User: The target is the Streptomyces type I-E CRISPR-associated protein Cse2/CasB.

Target sequence: MRVVRRACSTPAGRSDLRRGLNIVLADLEHPTGDAGESRWPLYTHLMAAGYQPPATANAELPRLLVAALYATHDAPNPRTFETTGAAPEAPFKPWHNLGWSFATACHRGVMTRDNATGTLGYLAELDQTTLQREIPAVVERLRSAKVRIIWPLLLKDLLRWPHQPAQVRLDWARSFHSTDSEETVK

Starting minibinder: HGPISPEDAANLSDYLRELVDSAEESVEKFLAYEEALRRKRRRLVREGASEEELAALDAELEEQYSSLVEYLAELVEDAREAMRHYLG

Structure prediction before any mutation:
Amino acid sequence: MRVVRRACSTPAGRSDLRRGLNIVLADLEHPTGDAGESRWPLYTHLMAAGYQPPATANAELPRLLVAALYATHDAPNPRTFETTGAAPEAPFKPWHNLGWSFATACHRGVMTRDNATGTLGYLAELDQTTLQREIPAVVERLRSAKVRIIWPLLLKDLLRWPHQPAQVRLDWARSFHSTDSEETVK
Amino acid sequence: HGPISPEDAANLSDYLRELVDSAEESVEKFLAYEEALRRKRRRLVREGASEEELAALDAELEEQYSSLVEYLAELVEDAREAMRHYLG
Repeated sequence: MRVVRRACSTPAGRSDLRRGLNIVLADLEHPTGDAGESRWPLYTHLMAAGYQPPATANAELPRLLVAALYATHDAPNPRTFETTGAAPEAPFKPWHNLGWSFATACHRGVMTRDNATGTLGYLAELDQTTLQREIPAVVERLRSAKVRIIWPLLLKDLLRWPHQPAQVRLDWARSFHSTDSEETVK
Repeated sequence: HGPISPEDAANLSDYLRELVDSAEESVEKFLAYEEALRRKRRRLVREGASEEELAALDAELEEQYSSLVEYLAELVEDAREAMRHYLG
């Protein structure tokens, strides 16, 4: 996430990473993709910020996806800095994964508990490629409701999915149920 | 289990690099947050803020430091788990 934040620190970088979401989604739809114009706007800013591409496409796509989603939903406008109320982004706990985000949405009344449980259960059954296709709609829903997403934790879990899918699913379920219990105790 | 494949070795190396980058980012964010809270504390002292307000800021900083330590400890465990998975 450090490289992504640096790439978004300029108006051009933020703008090109935001537009890069469509490029990444097209690559996810066509994984054999020989996408022509492809990723140049993303790479221009990411490489300048110190991005080191991973060896495989399955490892690269999660990084590009999260970069584009961060730029779209949470990267502050470099010209104003007024979007977040002046304070640096607060630190987070290691359990502040996607399950925690859904529990937070339930506590704020922006998702029903049945909808959140059903959505997490649906996501948990997906392979990495299909999960990545579904993540943008989930992120849009959560961020439109001002529910916090911890981008380094989301990226970590997407990177773990190919080799530790059972553990990631368990981590999400634990955070969802533990956060729900703690938040209901006033 | 047999020798690690070149692809699995690259995936492990790329993942461990991501964990290191996340650790460095978390330290940088904490230092920026600490600076912001210390600046706020100096301003409140000049404005005659109560000892209770100042103690609340000090408690906030301590909580944020504890959160950083917990996260760094989790990254160490994630690294160990990844190595165990790929290397046996």

Expert: All structures and binding effects here are computed estimates, untested by experiment.

User: Is the variant with E to W at position 25 and A to Y at 32 worth synthesizing for tighter binding?

Expert: No, it is predicted to bind worse. On helix 1, W25 reaches the target's F92 and P152 but gives up a salt bridge to R5 and a hydrogen bond to R2's backbone. Binder position 32 still only grazes target P88. The lost polar contacts may be responsible, though neither swap is isolated.

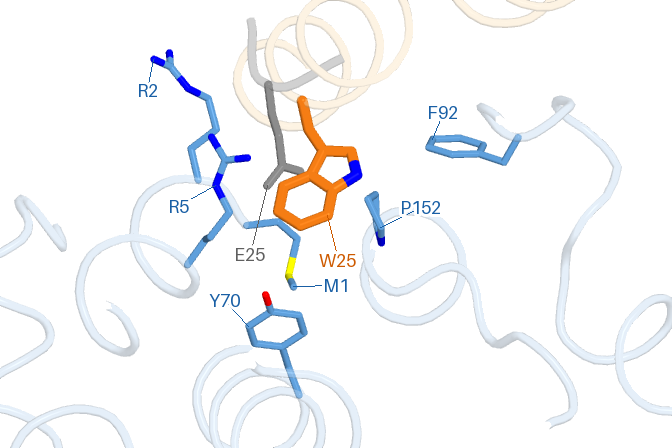
E to W at position 25 near target R2, R5, F92 and P152, with the old side chain gray, the new orange and target residues blue. Throughout, dashed lines are the polar contacts of just the one model drawn; the description keeps to bonds found in a majority of the models.

User: What is your verdict on Y to F at position 15: help, hindrance or neither?

Expert: A predicted help, and this becomes the working design. Without its hydroxyl, this helix 1 ring stays against the target's L159 and R160 and trades K156 for H163, while binder D78 gains a salt bridge to target R160. The site may prefer a less polar group.

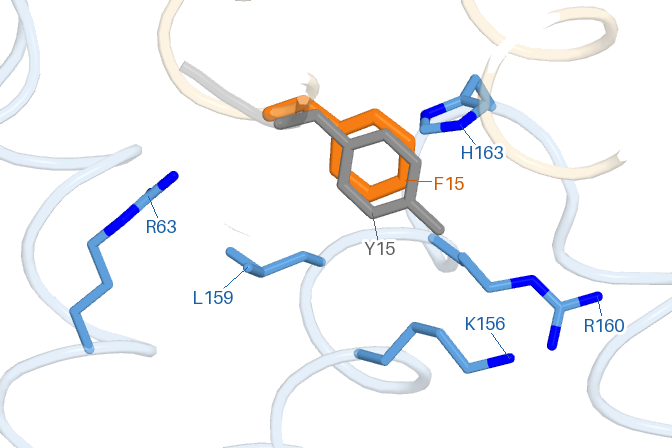
Y to F at position 15, with target K156, L159, R160 and H163.

User: Rate R to T at position 17.

Expert: Neutral, by prediction, so R17 stays. The shorter threonine loses a hydrogen bond to target Q52, perhaps offset by new contacts from its helix 1 neighbors N11 and D14 around target T56.

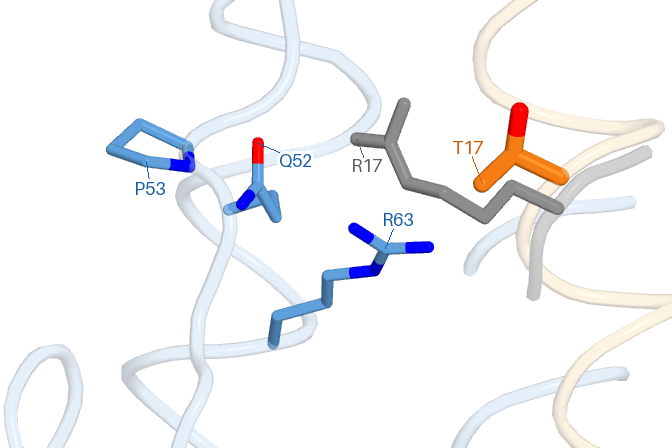
R to T at position 17, with target Q52, P53 and R63.

User: Summarize the consequence of L to V at position 19.

Expert: Predicted binding is unaltered, and L19 stays. Leucine rests against target K156, while the shorter valine makes no lasting contact, suggesting this helix 1 position contributes little.

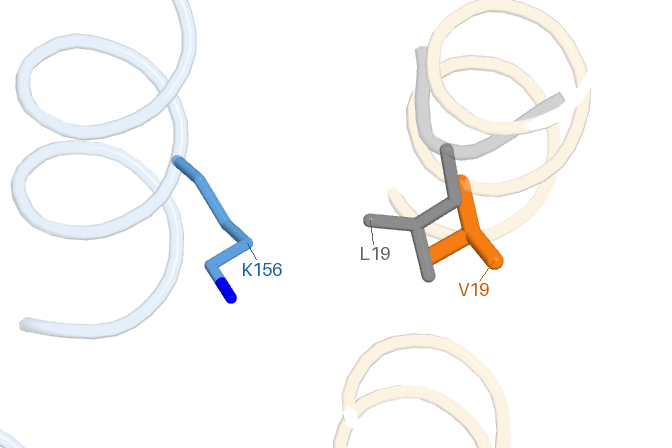
L to V at position 19, with target K156.

User: Is L to E at position 19 with E to V at 74 worth making?

Expert: No, expect weaker binding. Binder E19 only brushes target K156, and position 74, on helix 2, remains marginal beside target P94 and K156. Valine at 19 also gives up leucine's contact, without penalty, so that loss alone doesn't explain the result.

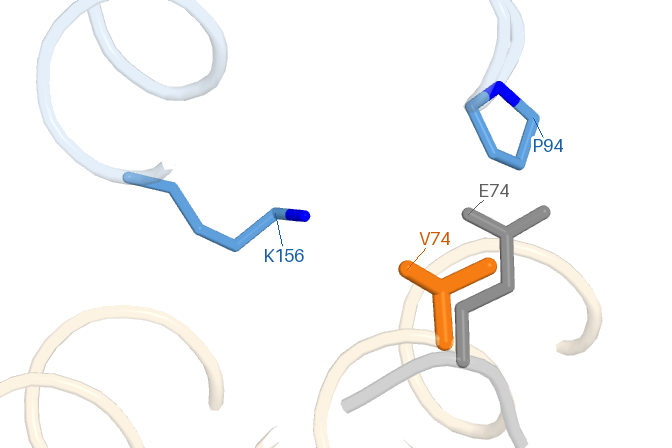
E to V at position 74, with target P94 and K156.

User: Do E to R at position 77 and E to G at 81 help or hinder?

Expert: Neither, in the predictions, so neither is kept. On helix 2, position 77 has no lasting target partner either way. Glycine gives up most of binder E81's contact with target Q164, which appears dispensable.

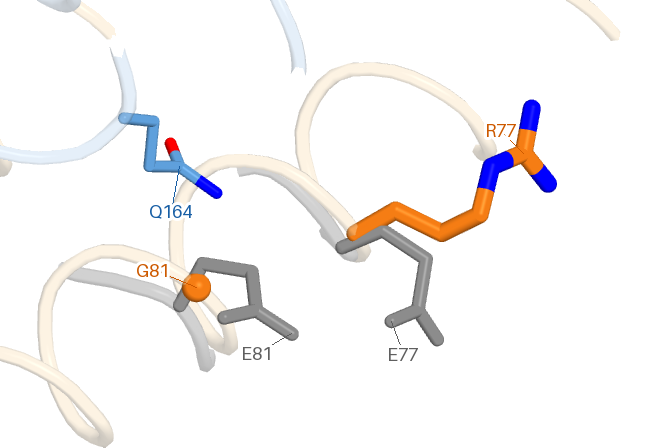
E to G at position 81 and E to R at 77, with target Q164.

User: How would you rate Y to N at position 86?

Expert: Harmful, as modeled. Both residues merely skim target H163 from the end of helix 2, but binder F15 loses its contact with that histidine. The tyrosine may support the patch indirectly.

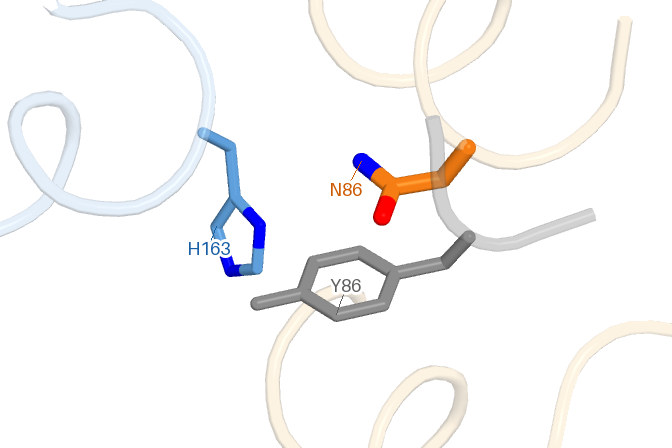
Y to N at position 86, with target H163.

User: What follows from N to Q at position 11 with E to D at 74?

Expert: Enhanced predicted binding, and both swaps join the working design. The longer Q11 settles against target T56, and its helix 1 neighbor D14 gains hydrogen bonds to that threonine. Binder D74 hardly reaches target P94. This suggests position 11 matters more, but the swaps aren't separated.

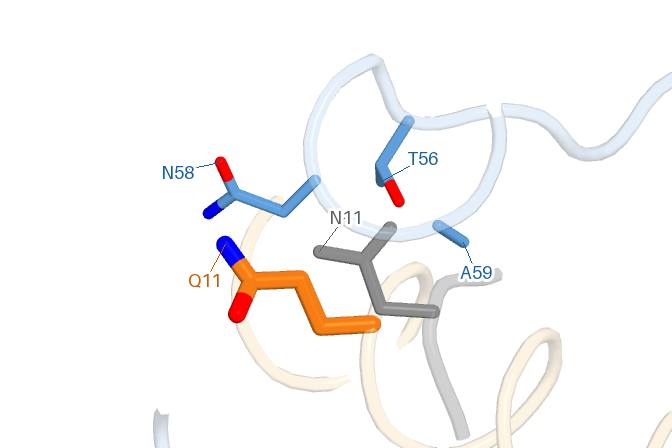
N to Q at position 11, with target T56, N58 and A59.

User: Would E to Q at position 25 be worth synthesizing?

Expert: No, predicted binding is far worse. Glutamate forms a salt bridge with target R5 and hydrogen bonds to the backbone of M1 and R2. Glutamine is similar in size but uncharged; it holds no lasting contact, and the binder adopts a different pose. The charge probably anchors helix 1.

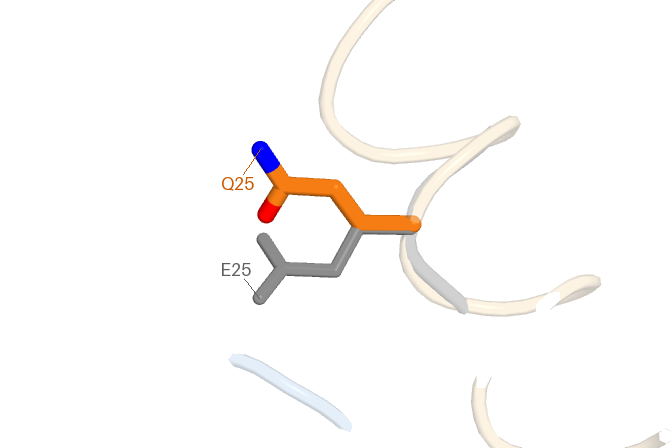
E to Q at position 25, with the old binder laid onto the new pose.

User: Your verdict on D to E at position 14 with E to D at 63?

Expert: A predicted help, and both enter the working design. E14 trades hydrogen bonds to target A55 and T56 for one to Y51 and a salt bridge with R63. On helix 2, D63 preserves the salt bridge to target K93. Extra reach at 14 plausibly helps, though neither swap is tested alone.

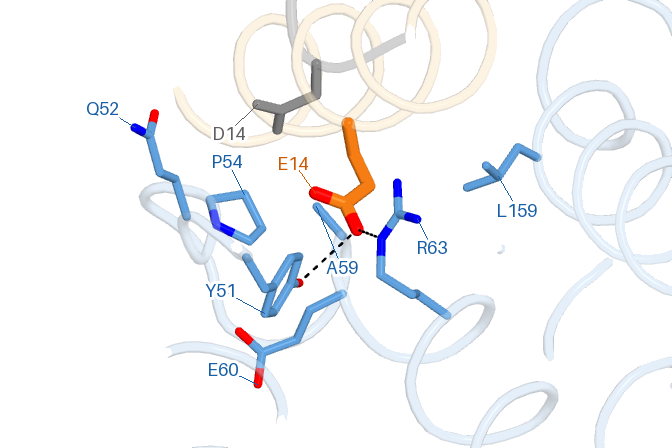
D to E at position 14, with target Y51, P54 and R63.

User: Rate Q to D at position 64.

Expert: Harmful, according to the predictions. Glutamine on helix 2 only skirts the target's loop, whereas aspartate meets its P91 and pairs with K93. However, binder E14 loses target Y51, which may outweigh the new salt bridge.

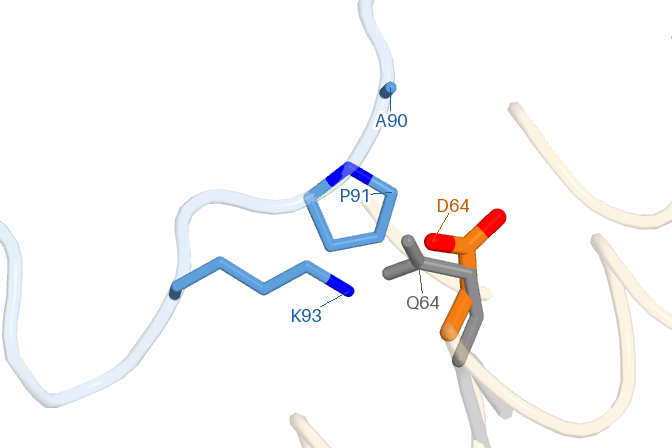
Q to D at position 64, with target A90, P91 and K93.

User: Summarize S to M at position 67 with E to L at 70.

Expert: Modeled binding is unchanged, so neither is kept. On helix 2, methionine replaces a hydrogen bond to target K93 with packing along K93, P94 and W95, perhaps an even exchange. Binder position 70 touches target P94 either way.

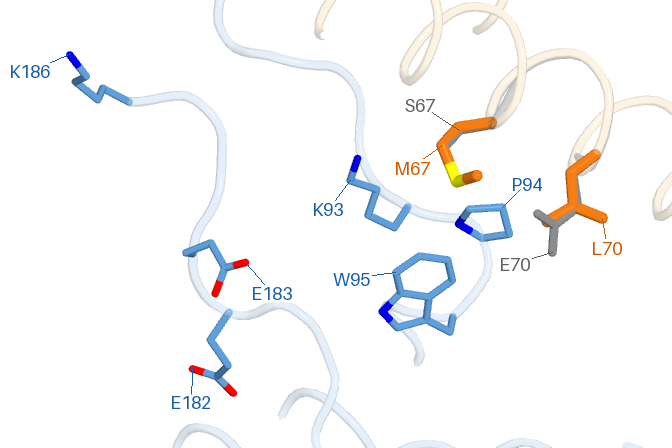
S to M at position 67 and E to L at 70, with target K93, P94 and W95.

User: Is Y to M at position 71 worth making?

Expert: No, it is expected to bind worse. The helix 2 tyrosine spans target F92, P94 and L153, while methionine misses L153. A broad, rigid ring probably fits this nonpolar patch better than a flexible chain.

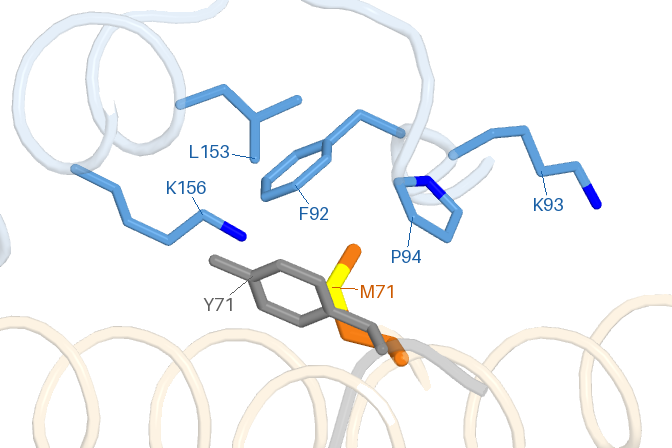
Y to M at position 71, with target F92, P94 and L153.

User: Is D to W at position 74 a help, a hindrance or neither?

Expert: A predicted hindrance. Tryptophan lies against target P94, which aspartate scarcely reaches, while binder E14 loses packing with target Y51. The local contacts don't explain the decline.

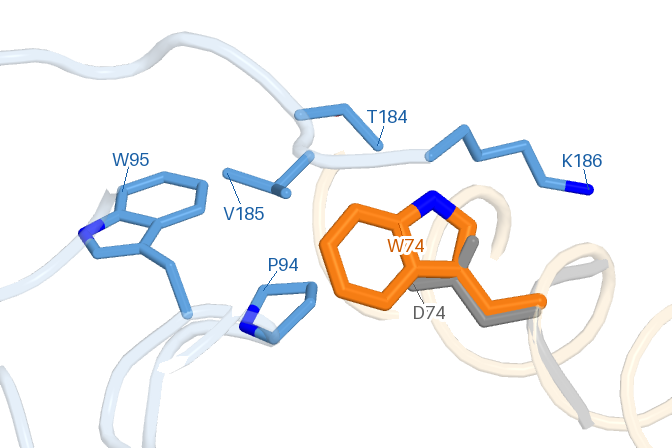
D to W at position 74, with target P94 and W95.

User: Rate R to H at position 17 with E to A at 18.

Expert: Neutral, as computed, and neither is kept. Histidine loses the hydrogen bond to target Q52's backbone. Alanine loses a salt bridge to target R63 and most contact with L155 and L159. Added packing by binder E25 and Y33 may compensate.

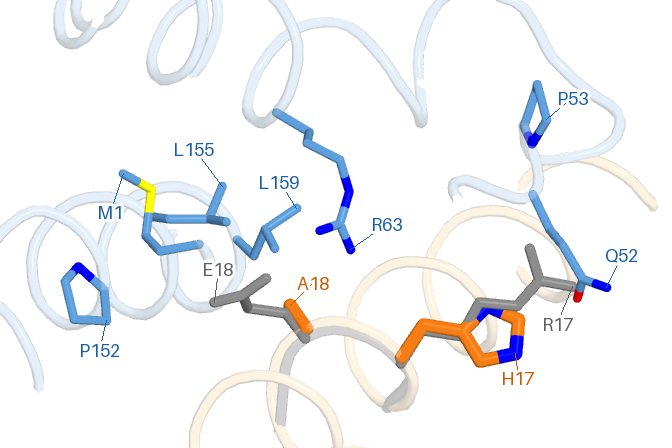
E to A at position 18 and R to H at 17, with target Q52, R63, L155 and L159.

User: What is the consequence of D to E at position 21?

Expert: Unaltered predicted binding, so D21 stays. From helix 1, both acids hydrogen-bond to the backbone of target M1 and R2. Glutamate also reaches target R63, but that salt bridge brings no evident gain.

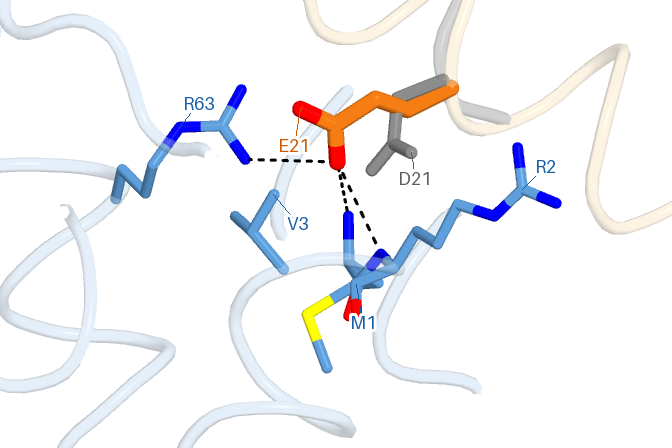
D to E at position 21, with target M1, R2 and R63.

User: Should I synthesize F to L at position 15 with D to F at 21?

Expert: Probably not; predicted binding looks unchanged, and the working design stands. Leucine keeps target L159 and R160 but misses H163, while phenylalanine forfeits the hydrogen bonds to target M1 and R2. These losses seem tolerable, although the swaps could offset each other.

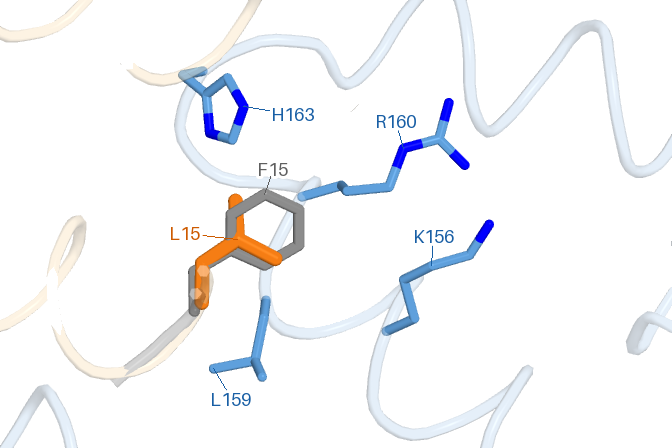
F to L at position 15, with target L159, R160 and H163.

User: Your verdict on R to T at position 17 with Y to V at 33?

Expert: A large predicted hindrance. Threonine loses target Q52. Further along helix 1, valine touches only target P88, where tyrosine covers E89, A90 and P91. The pose shifts, and binder E7 and A10 leave target T56. Since T17 alone is neutral in an earlier working design, the missing ring is the likelier cause.

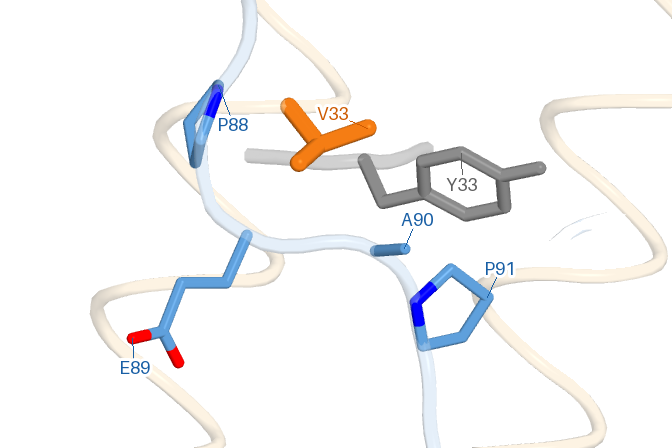
Y to V at position 33, with target P88, E89, A90 and P91.

User: Which design is best overall?

Expert: The working design, with N to Q at position 11, D to E at 14, Y to F at 15, and E to D at both 63 and 74. It is predicted to bind far better than the start, with a confidently modeled interface.

Final sequence: HGPISPEDAAQLSEFLRELVDSAEESVEKFLAYEEALRRKRRRLVREGASEEELAALDAELEDQYSSLVEYLADLVEDAREAMRHYLG

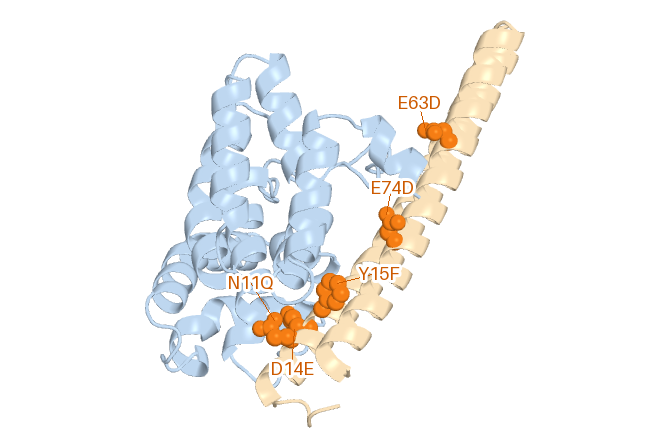
The final complex, with the target pale blue, the binder pale orange and side chains that differ from the start as orange spheres.

User: What does this target want from a binder?

Expert: On helix 1, the predictions favor glutamate at 25 facing target R2 and R5, a nonpolar residue at 15 against target L159 and R160, and probably tyrosine at 33 along target E89 to P91. Glutamine at 11 and glutamate at 14, the latter reaching target Y51 and R63, are favored within paired swaps.

On helix 2, they favor tyrosine at 71 against target F92, P94 and L153, and tyrosine at 86 near target H163. Binder positions 17, 21, 67, 70, 77 and 81 appear more tolerant.

They argue against removing the charge at 25, replacing those tyrosines with smaller side chains, or placing aspartate at 64 or tryptophan at 74. An extra contact alone does not ensure better predicted binding.